# Mutating a minibinder against ribosomal protein bL21

An arginine, long and positively charged, stood on a strand of bacterial large ribosomal subunit protein bL21, in a site it shared with lysines, tyrosines and branched hydrophobic residues. This protein was the target for an 89-residue minibinder. All structures and binding outcomes described here were computed, not measured.

Target sequence: MYAIIKTGGKQYRVAEGDVITIEKLEAAAEESVTFDEVLTVVNDGDVKVGAPLVDGAKVTGKVLEHGKAKKILVFKYKAKSNYRRRQGHRQPFTKVRIESIQA

Starting binder: HPSPAAIRRALRRALRGVDNQAPISIEALETSDNPYAPRKIRRIRRRRRRYKRDLRRAKRAGASARQLKRLANRHMIRFIDIAFSPTDQ

Computed backbone of the complex, before any changes:
């Protein structure tokens, strides 16, 4: 069984036991979190697709840690529109272990 | 044992749900940093057209509700795999 969740403006494919790296959450390490935006649930041969969310679906996880991504070195041959977003930036993140998917 | 009406309702939801996964998967690609996103979006659109064709062909051939659901679920998994694979594979 897996689900598609949306958090921090991005989507993630998740299964129970997965560790995912997502846009930073405010919850502290070892806290439980619930992901409210479940877009799709796939369970073996059974599929539920939200309109826009899957009613009654819950995905829970446990915050493992917070951090910042490695400094991104920007090679100046990149397109101008990408240059400013990559220079010297370290994106905050949260690692979460997926504990349950209820659908 | 579910009623025939319940089976038909579940089938309709499954078939519509598969069609609706295509725009969900496209949005996933549009919000990602995946450099293959434009090609993957084209693959999803092509797959969506194939899904509709395969569904029409199966219905004309007299496929059962179970057979149609299995067909739909195979296409659904491909939409998700295209969107969430780490490379263009």
């Amino acid at each position: 069984m897996y689900a598609i969740i949306k958090t921090g403006g991005k989507q993630y494919r998740v299964a129970e036991g997965d560790v995912i790296t997502i846009e930073k959450l405010e919850a502290a390490a070892e806290e439980s979190v619930t992901f409210d935006e479940v877009l799709t649930v796939v369970n073996d041969g059974d599929v539920k697709v939200g309109a826009p969310l899957v009613d009654g679906a819950k995905v829970t996880g446990k915050v493992l840690e917070h951090g910042k991504a490695k400094k991104i070195l920007v090679f100046k041959y990149k397109a101008k529109s990408n240059y400013r977003r990559r220079q010297g930036h370290r994106q905050p993140f949260t690692k979460v272990r997926i504990e349950s998917i209820q659908a | 044992h579910p009623s025939p009406a319940a089976i038909r309702r579940a089938l309709r939801r499954a078939l519509r749900g598969v069609d609706n996964q295509a725009p969900i998967s496209i949005e996933a690609l549009e919000t990602s940093d995946n450099p293959y996103a434009p090609r993957k979006i084209r693959r999803i659109r092509r797959r969506r057209r194939r899904y509709k064709r395969d569904l029409r062909r199966a219905k004309r051939a007299g496929a059962s509700a179970r057979q149609l659901k299995r067909l739909a679920n195979r296409h659904m998994i491909r939409f998700i795999d295209i969107a969430f694979s780490p490379t263009d594979q």

On binder helix 1, Q21 hydrogen-bonded to target T40, E27 formed a salt bridge with target K6, and I24 and A28 rested against target L39 and Q11, respectively. On helix 3, binder K69 paired with target D46, while binder N73 and M76 covered the target stretch from G45 to V49. Farther along, binder I80 met target Y2, binder D81 paired with the arginine, target R13, and binder F84 lay among target I4, Q11, Y12 and R13.

Each trial made one mutation in the incumbent, the best design up to that point.

## Trial 1: F84->L

The binder bearing F84->L was predicted to underperform the incumbent by a wide margin. Phenylalanine had spread its ring across target I4, Q11, Y12 and R13, whereas the leucine variant could not be placed reliably on the target. A smaller, branched side chain probably could not replace that broad, flat surface.

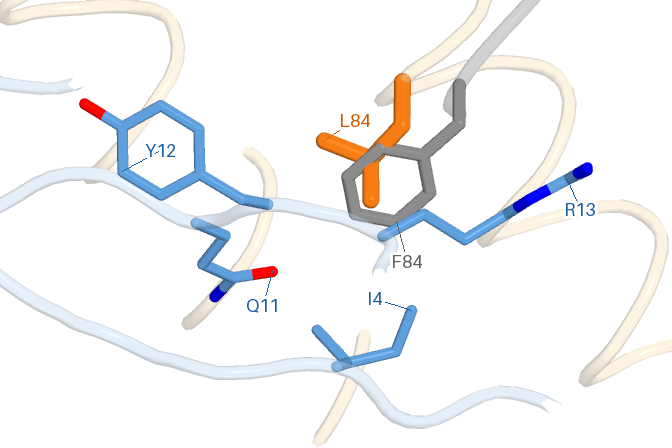
Binder F84->L beside target I4, Q11, Y12 and R13, with the old side chain gray, the new one orange and target residues blue. The close-ups each come from a single predicted structure, whose polar contacts are dashed; the text follows the consensus of the predictions, so the two can differ.

## Trial 2: D33->Y

Consider D33->Y: relative to the incumbent, predicted affinity was sharply lowered. The aspartate, in a binder loop, had only grazed target K10, and tyrosine found no lasting partner. The binder shifted, bringing its I77 against target V42, G45 and V47 but losing contacts with target T40 and L39 and the hydrogen bond to G45. Exchanging a negative charge for a bulky ring near a lysine may have prompted the move.

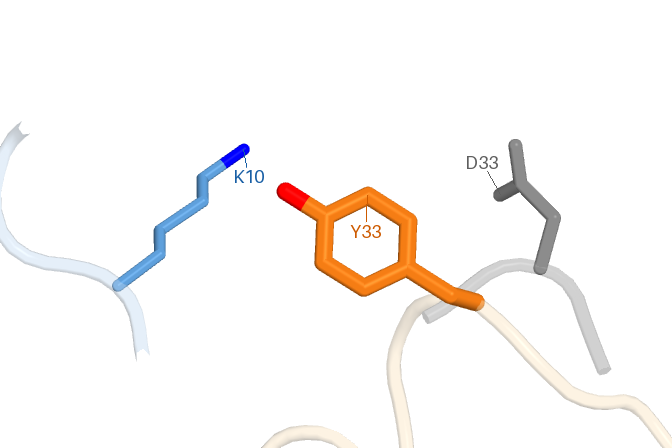
Binder D33->Y near target K10, with the old binder laid onto the new pose.

## Trial 3: N73->S

Against the incumbent, the N73->S variant lost on predicted affinity. Serine still touched target V47 from helix 3 but lacked asparagine's hydrogen bond to the backbone of target G45, probably because it was too short. The binder also moved, and helix 1 lost contacts with target T40, L39 and K6.

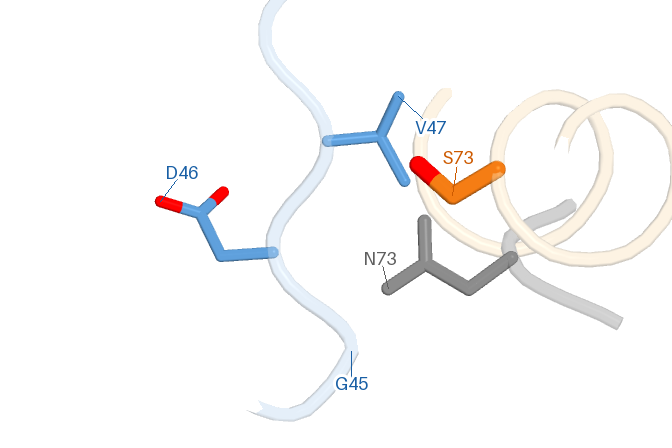
Binder N73->S beside target G45, D46 and V47.

## Trial 4: F84->G

F84->G greatly weakened modelled affinity for the target. Glycine removed the whole side chain that had lain against target I4, Q11, Y12 and R13, and no dependable binding arrangement emerged. Lost packing was the likely cause, although glycine could also have loosened the end of helix 3.

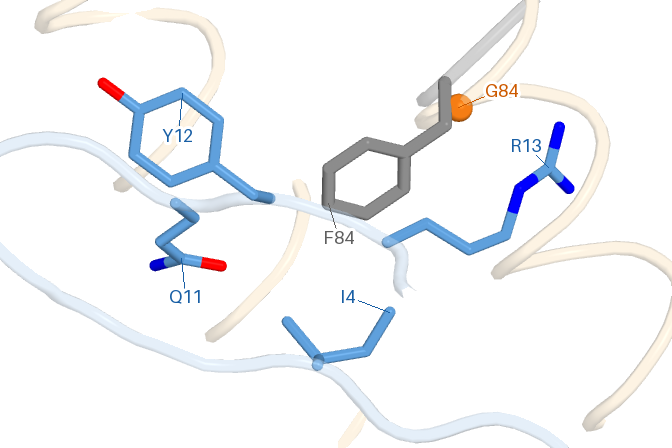
Binder F84->G laid onto the earlier design's pose, with target I4, Q11, Y12 and R13.

## Trial 5: T31->S

For T31->S, binding was expected to fall. Threonine on helix 1 had brushed target G9, K10 and Q11. Serine, lacking its methyl group, no longer reached Q11, and binder I24 came away from target L39. Even this light contact may have helped to seat the helix.

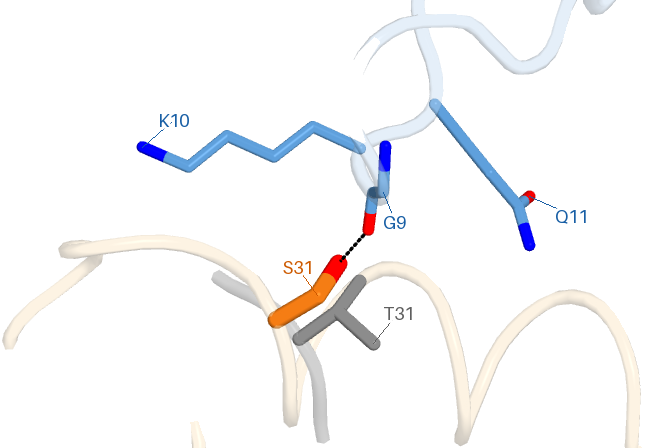
Binder T31->S beside target G9, K10 and Q11.

## Trial 6: D81->N

The binder bearing D81->N was predicted to perform like the incumbent. The salt bridge from helix 3 to target R13 became a hydrogen bond, and binder I24 lost its contact with target L39. A neutral amide can still accept a hydrogen bond from arginine, which apparently sufficed. The starting design remained the incumbent.

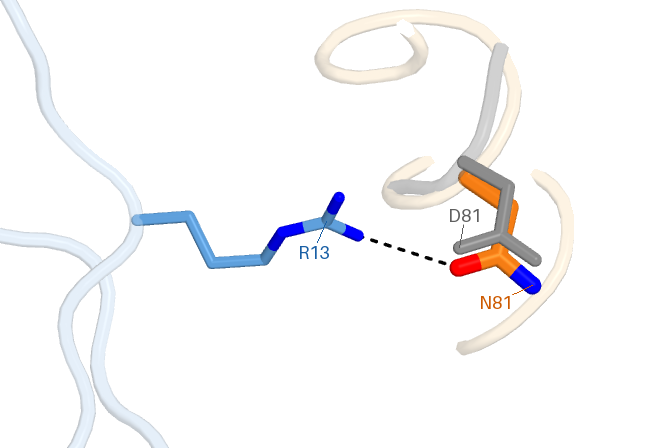
Binder D81->N beside target R13.

## Trial 7: S85->D

With S85->D, predicted affinity was raised relative to the incumbent. Serine, in the loop after helix 3, had had no stable partner, but aspartate formed a salt bridge with target R13. Arginine can engage more than one carboxylate, so the new pairing plausibly added to that of binder D81. The mutation was carried forward.

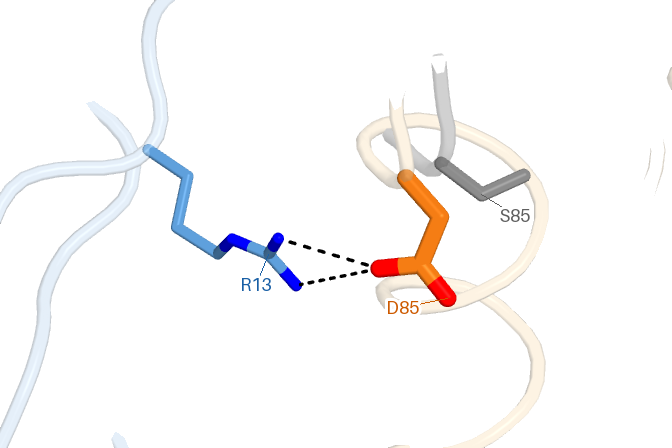
Binder S85->D beside target R13.

## Trial 8: T87->D

Against the new incumbent, the T87->D variant lost on computed affinity. Neither residue at this loop position held a contact with the target. The binder nevertheless shifted: its Q21 and K69 gained hydrogen bonds to the backbone of target G50 and V47, respectively, while its E27 lost the salt bridge to target K6. That exchange may have been unfavorable, but local contacts did not explain why it happened.

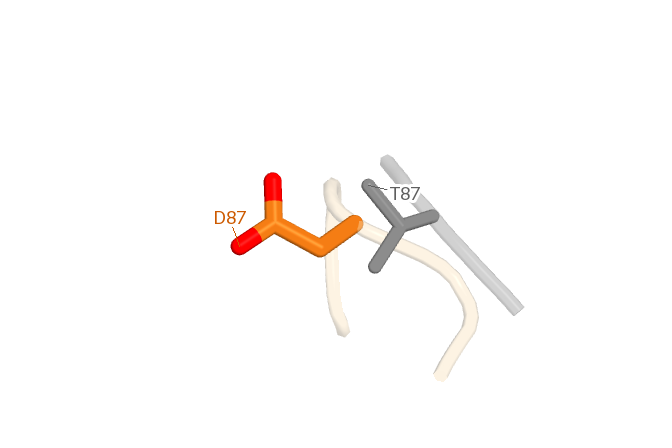
Binder T87->D, with no target residue close enough to be drawn.

## Trial 9: N20->L

N20->L severely weakened predicted affinity for the target. Asparagine on helix 1 had made no persistent target contact, yet with leucine the binder had no reliable placement. The contacts left this unexplained, a reminder that an apparently idle residue is not always free to change.

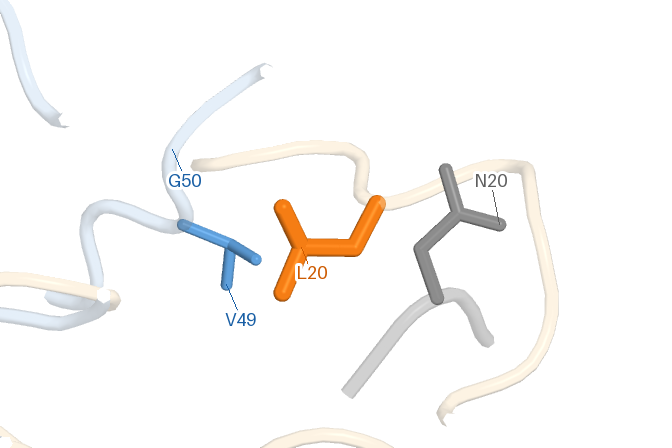
Binder N20->L laid onto the earlier design's pose, with target V49 and G50.

## Trial 10: A28->L

For A28->L, binding was expected to fall steeply. Leucine touched target Q11 as alanine had, but the binder moved. Its Q21 lost the hydrogen bond to target T40, its I24 the backbone hydrogen bond to target Q11, and its E27 the salt bridge to target K6. The larger side chain probably wedged helix 1 away from a close fit.

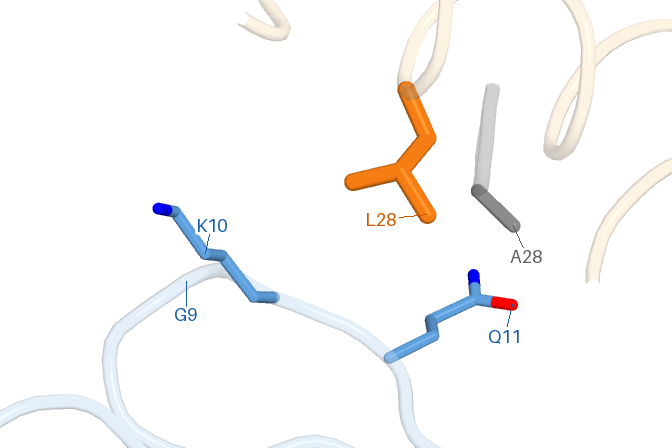
Binder A28->L beside target G9, K10 and Q11.

## Trial 11: P86->D

The binder bearing P86->D was predicted to outperform the incumbent by a wide margin. Neither proline nor aspartate engaged the target steadily from this loop, and the contact gained lay elsewhere, between binder N20 and target V49. Removing proline may have freed the backbone beside binder D85, or the charge may have suited the basic target surface, but the contacts did not establish either explanation. D86 joined D85 in the incumbent.

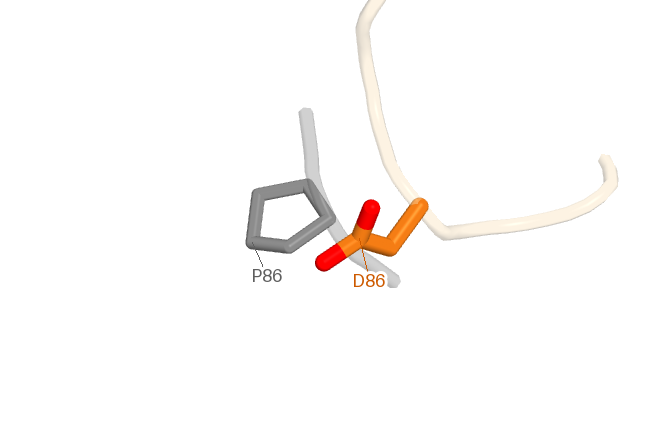
Binder P86->D, with no target residue close enough to be drawn.

## Trial 12: F84->M

Consider F84->M: relative to the incumbent, modelled affinity was greatly lowered. Methionine kept contact with target I4, Q11 and R13 and added a backbone hydrogen bond to R13, but it missed target Y12. The binder shifted, its N20 and Q21 left target V49, and the hydrogen bond to target T40 broke. A flexible hydrophobic chain seemed a poor substitute for a rigid ring.

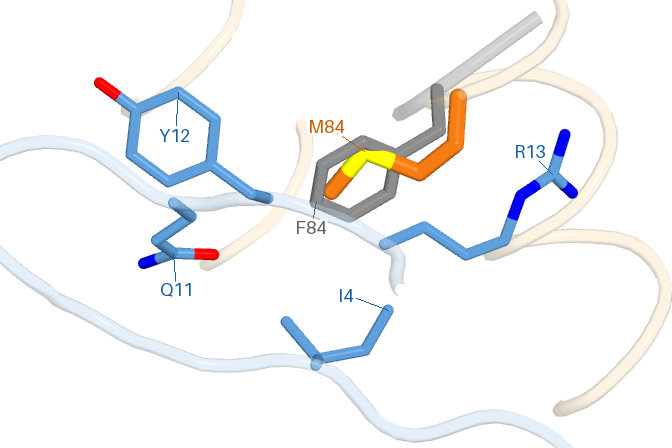
Binder F84->M beside target I4, Q11, Y12 and R13.

## Trial 13: F84->W

Against the incumbent, the F84->W variant tied on predicted affinity. Tryptophan preserved the packing with target I4, Q11, Y12 and R13, although binder N20 and M76 left target V49 and binder D81 lost its salt bridge to target R13. Set beside leucine, glycine and methionine, this suggested that the position needed an aromatic ring, with no net benefit from a larger one. Phenylalanine stayed.

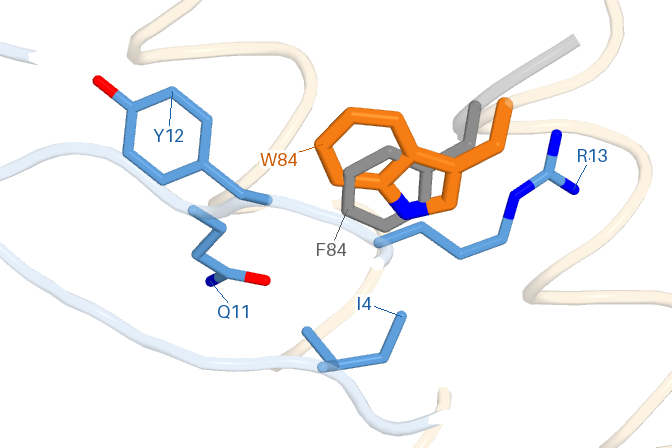
Binder F84->W beside target I4, Q11, Y12 and R13.

## Trial 14: D33->E

D33->E left computed affinity about where it was. In this incumbent the loop aspartate had no regular partner, while the longer glutamate formed a salt bridge with target K10. Binder F84 gained a backbone hydrogen bond to target R13, but binder N20 and M76 parted from target V49. Gains and losses may have cancelled, and the mutation was not kept.

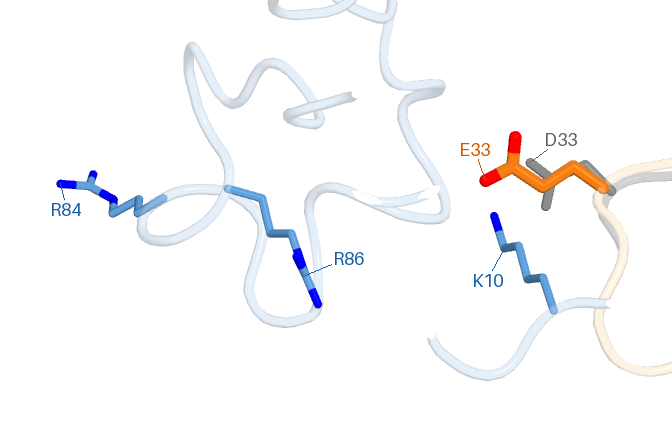
Binder D33->E with target K10, R84 and R86.

## Trial 15: M76->L

For M76->L, binding was expected to hold. Leucine on helix 3 covered target V47 and V49 as methionine had, though binder N20 slipped off target V49. These valines appeared to accept either hydrophobic shape, and the incumbent kept methionine.

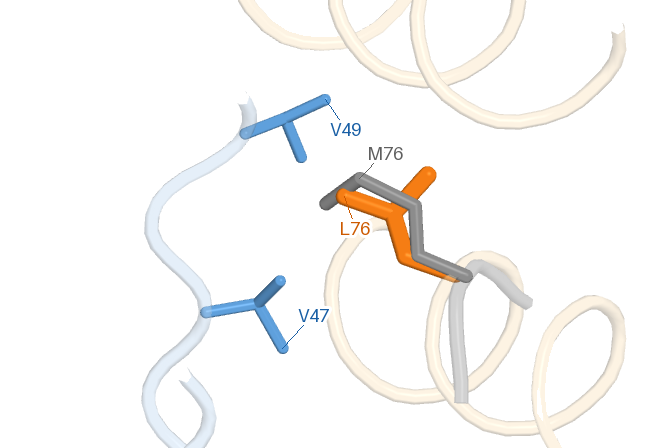
Binder M76->L beside target V47 and V49.

## Trial 16: N73->R

The binder bearing N73->R was predicted to fall far short of the incumbent. Asparagine had hydrogen-bonded to the backbone of target G45 and V47 while lying against D46 and V47. Arginine touched target G45 and V47 but kept only the G45 hydrogen bond. Binder K69 lost its salt bridge to target D46, and binder N20 and Q21 left target V49. Together with the serine result, this suggested a space suited to a mid-sized amide.

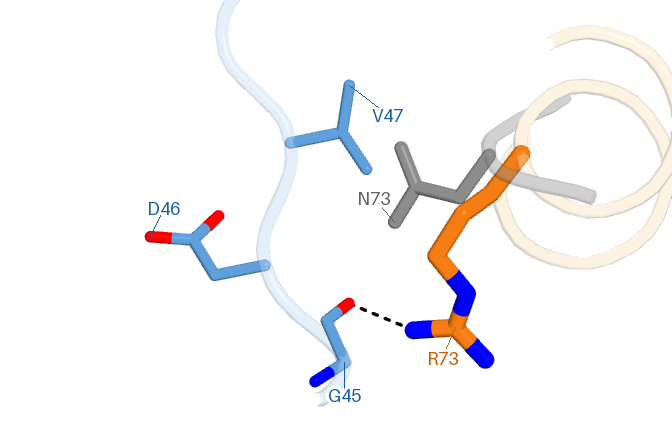
Binder N73->R beside target G45, D46 and V47.

## Trial 17: E27->D

With E27->D, predicted affinity was neither clearly raised nor lowered. The shorter acid on helix 1 retained the salt bridge to target K6 and added a hydrogen bond to target Q11. Charge seemed to matter more than length here, and the mutation was not carried forward.

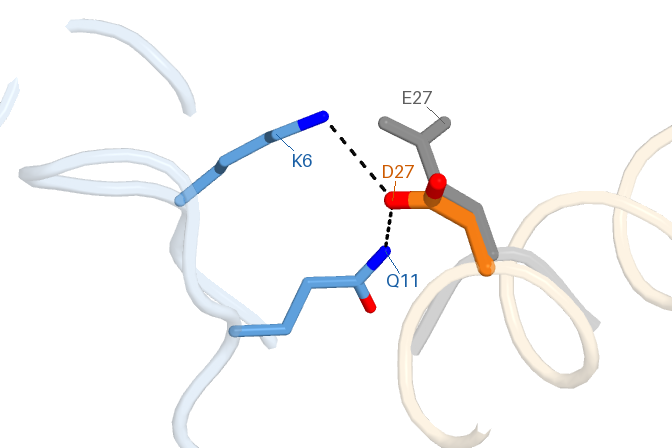
Binder E27->D beside target K6 and Q11.

## The final design

The best design overall carried S85->D and P86->D. It was predicted to bind far better than the starting binder, with a confidently modelled interface.

Final binder: HPSPAAIRRALRRALRGVDNQAPISIEALETSDNPYAPRKIRRIRRRRRRYKRDLRRAKRAGASARQLKRLANRHMIRFIDIAFDDTDQ

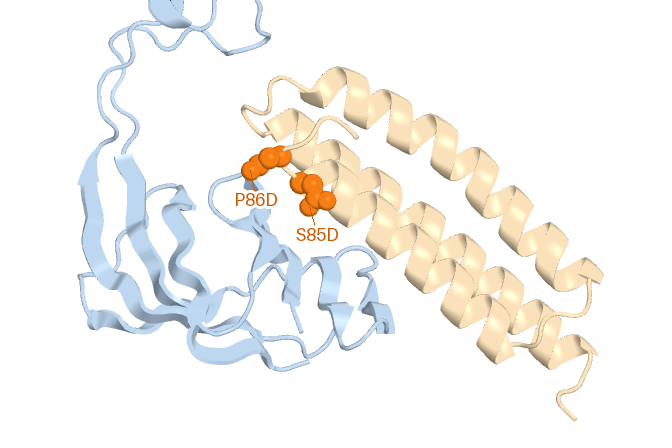
The whole final complex, with the target pale blue, the binder pale orange and side chains that differ from the start as orange spheres.

## What this target wanted from a binder

The predictions favored an aromatic residue, phenylalanine or tryptophan, at binder position 84, lying against target I4, Q11, Y12 and R13. Around it, they favored aspartate at 85 to pair with target R13, aspartate or asparagine at 81, and aspartate at 86 despite its lack of a direct partner. Elsewhere on helix 3, they preferred asparagine at 73 to bond with the target backbone, and accepted methionine or leucine at 76 over the target valines. On helix 1, they favored either acid at 27 facing target K6, a small alanine at 28 and threonine at 31.

The binder changes to avoid, by the same predictions, were a nonaromatic residue at 84, serine or arginine at 73, leucine at 20 or 28, serine at 31 and tyrosine in place of an acid at 33. Negative charge also had to be well placed: aspartate raised predicted affinity at 85 and 86 but lowered it at 87.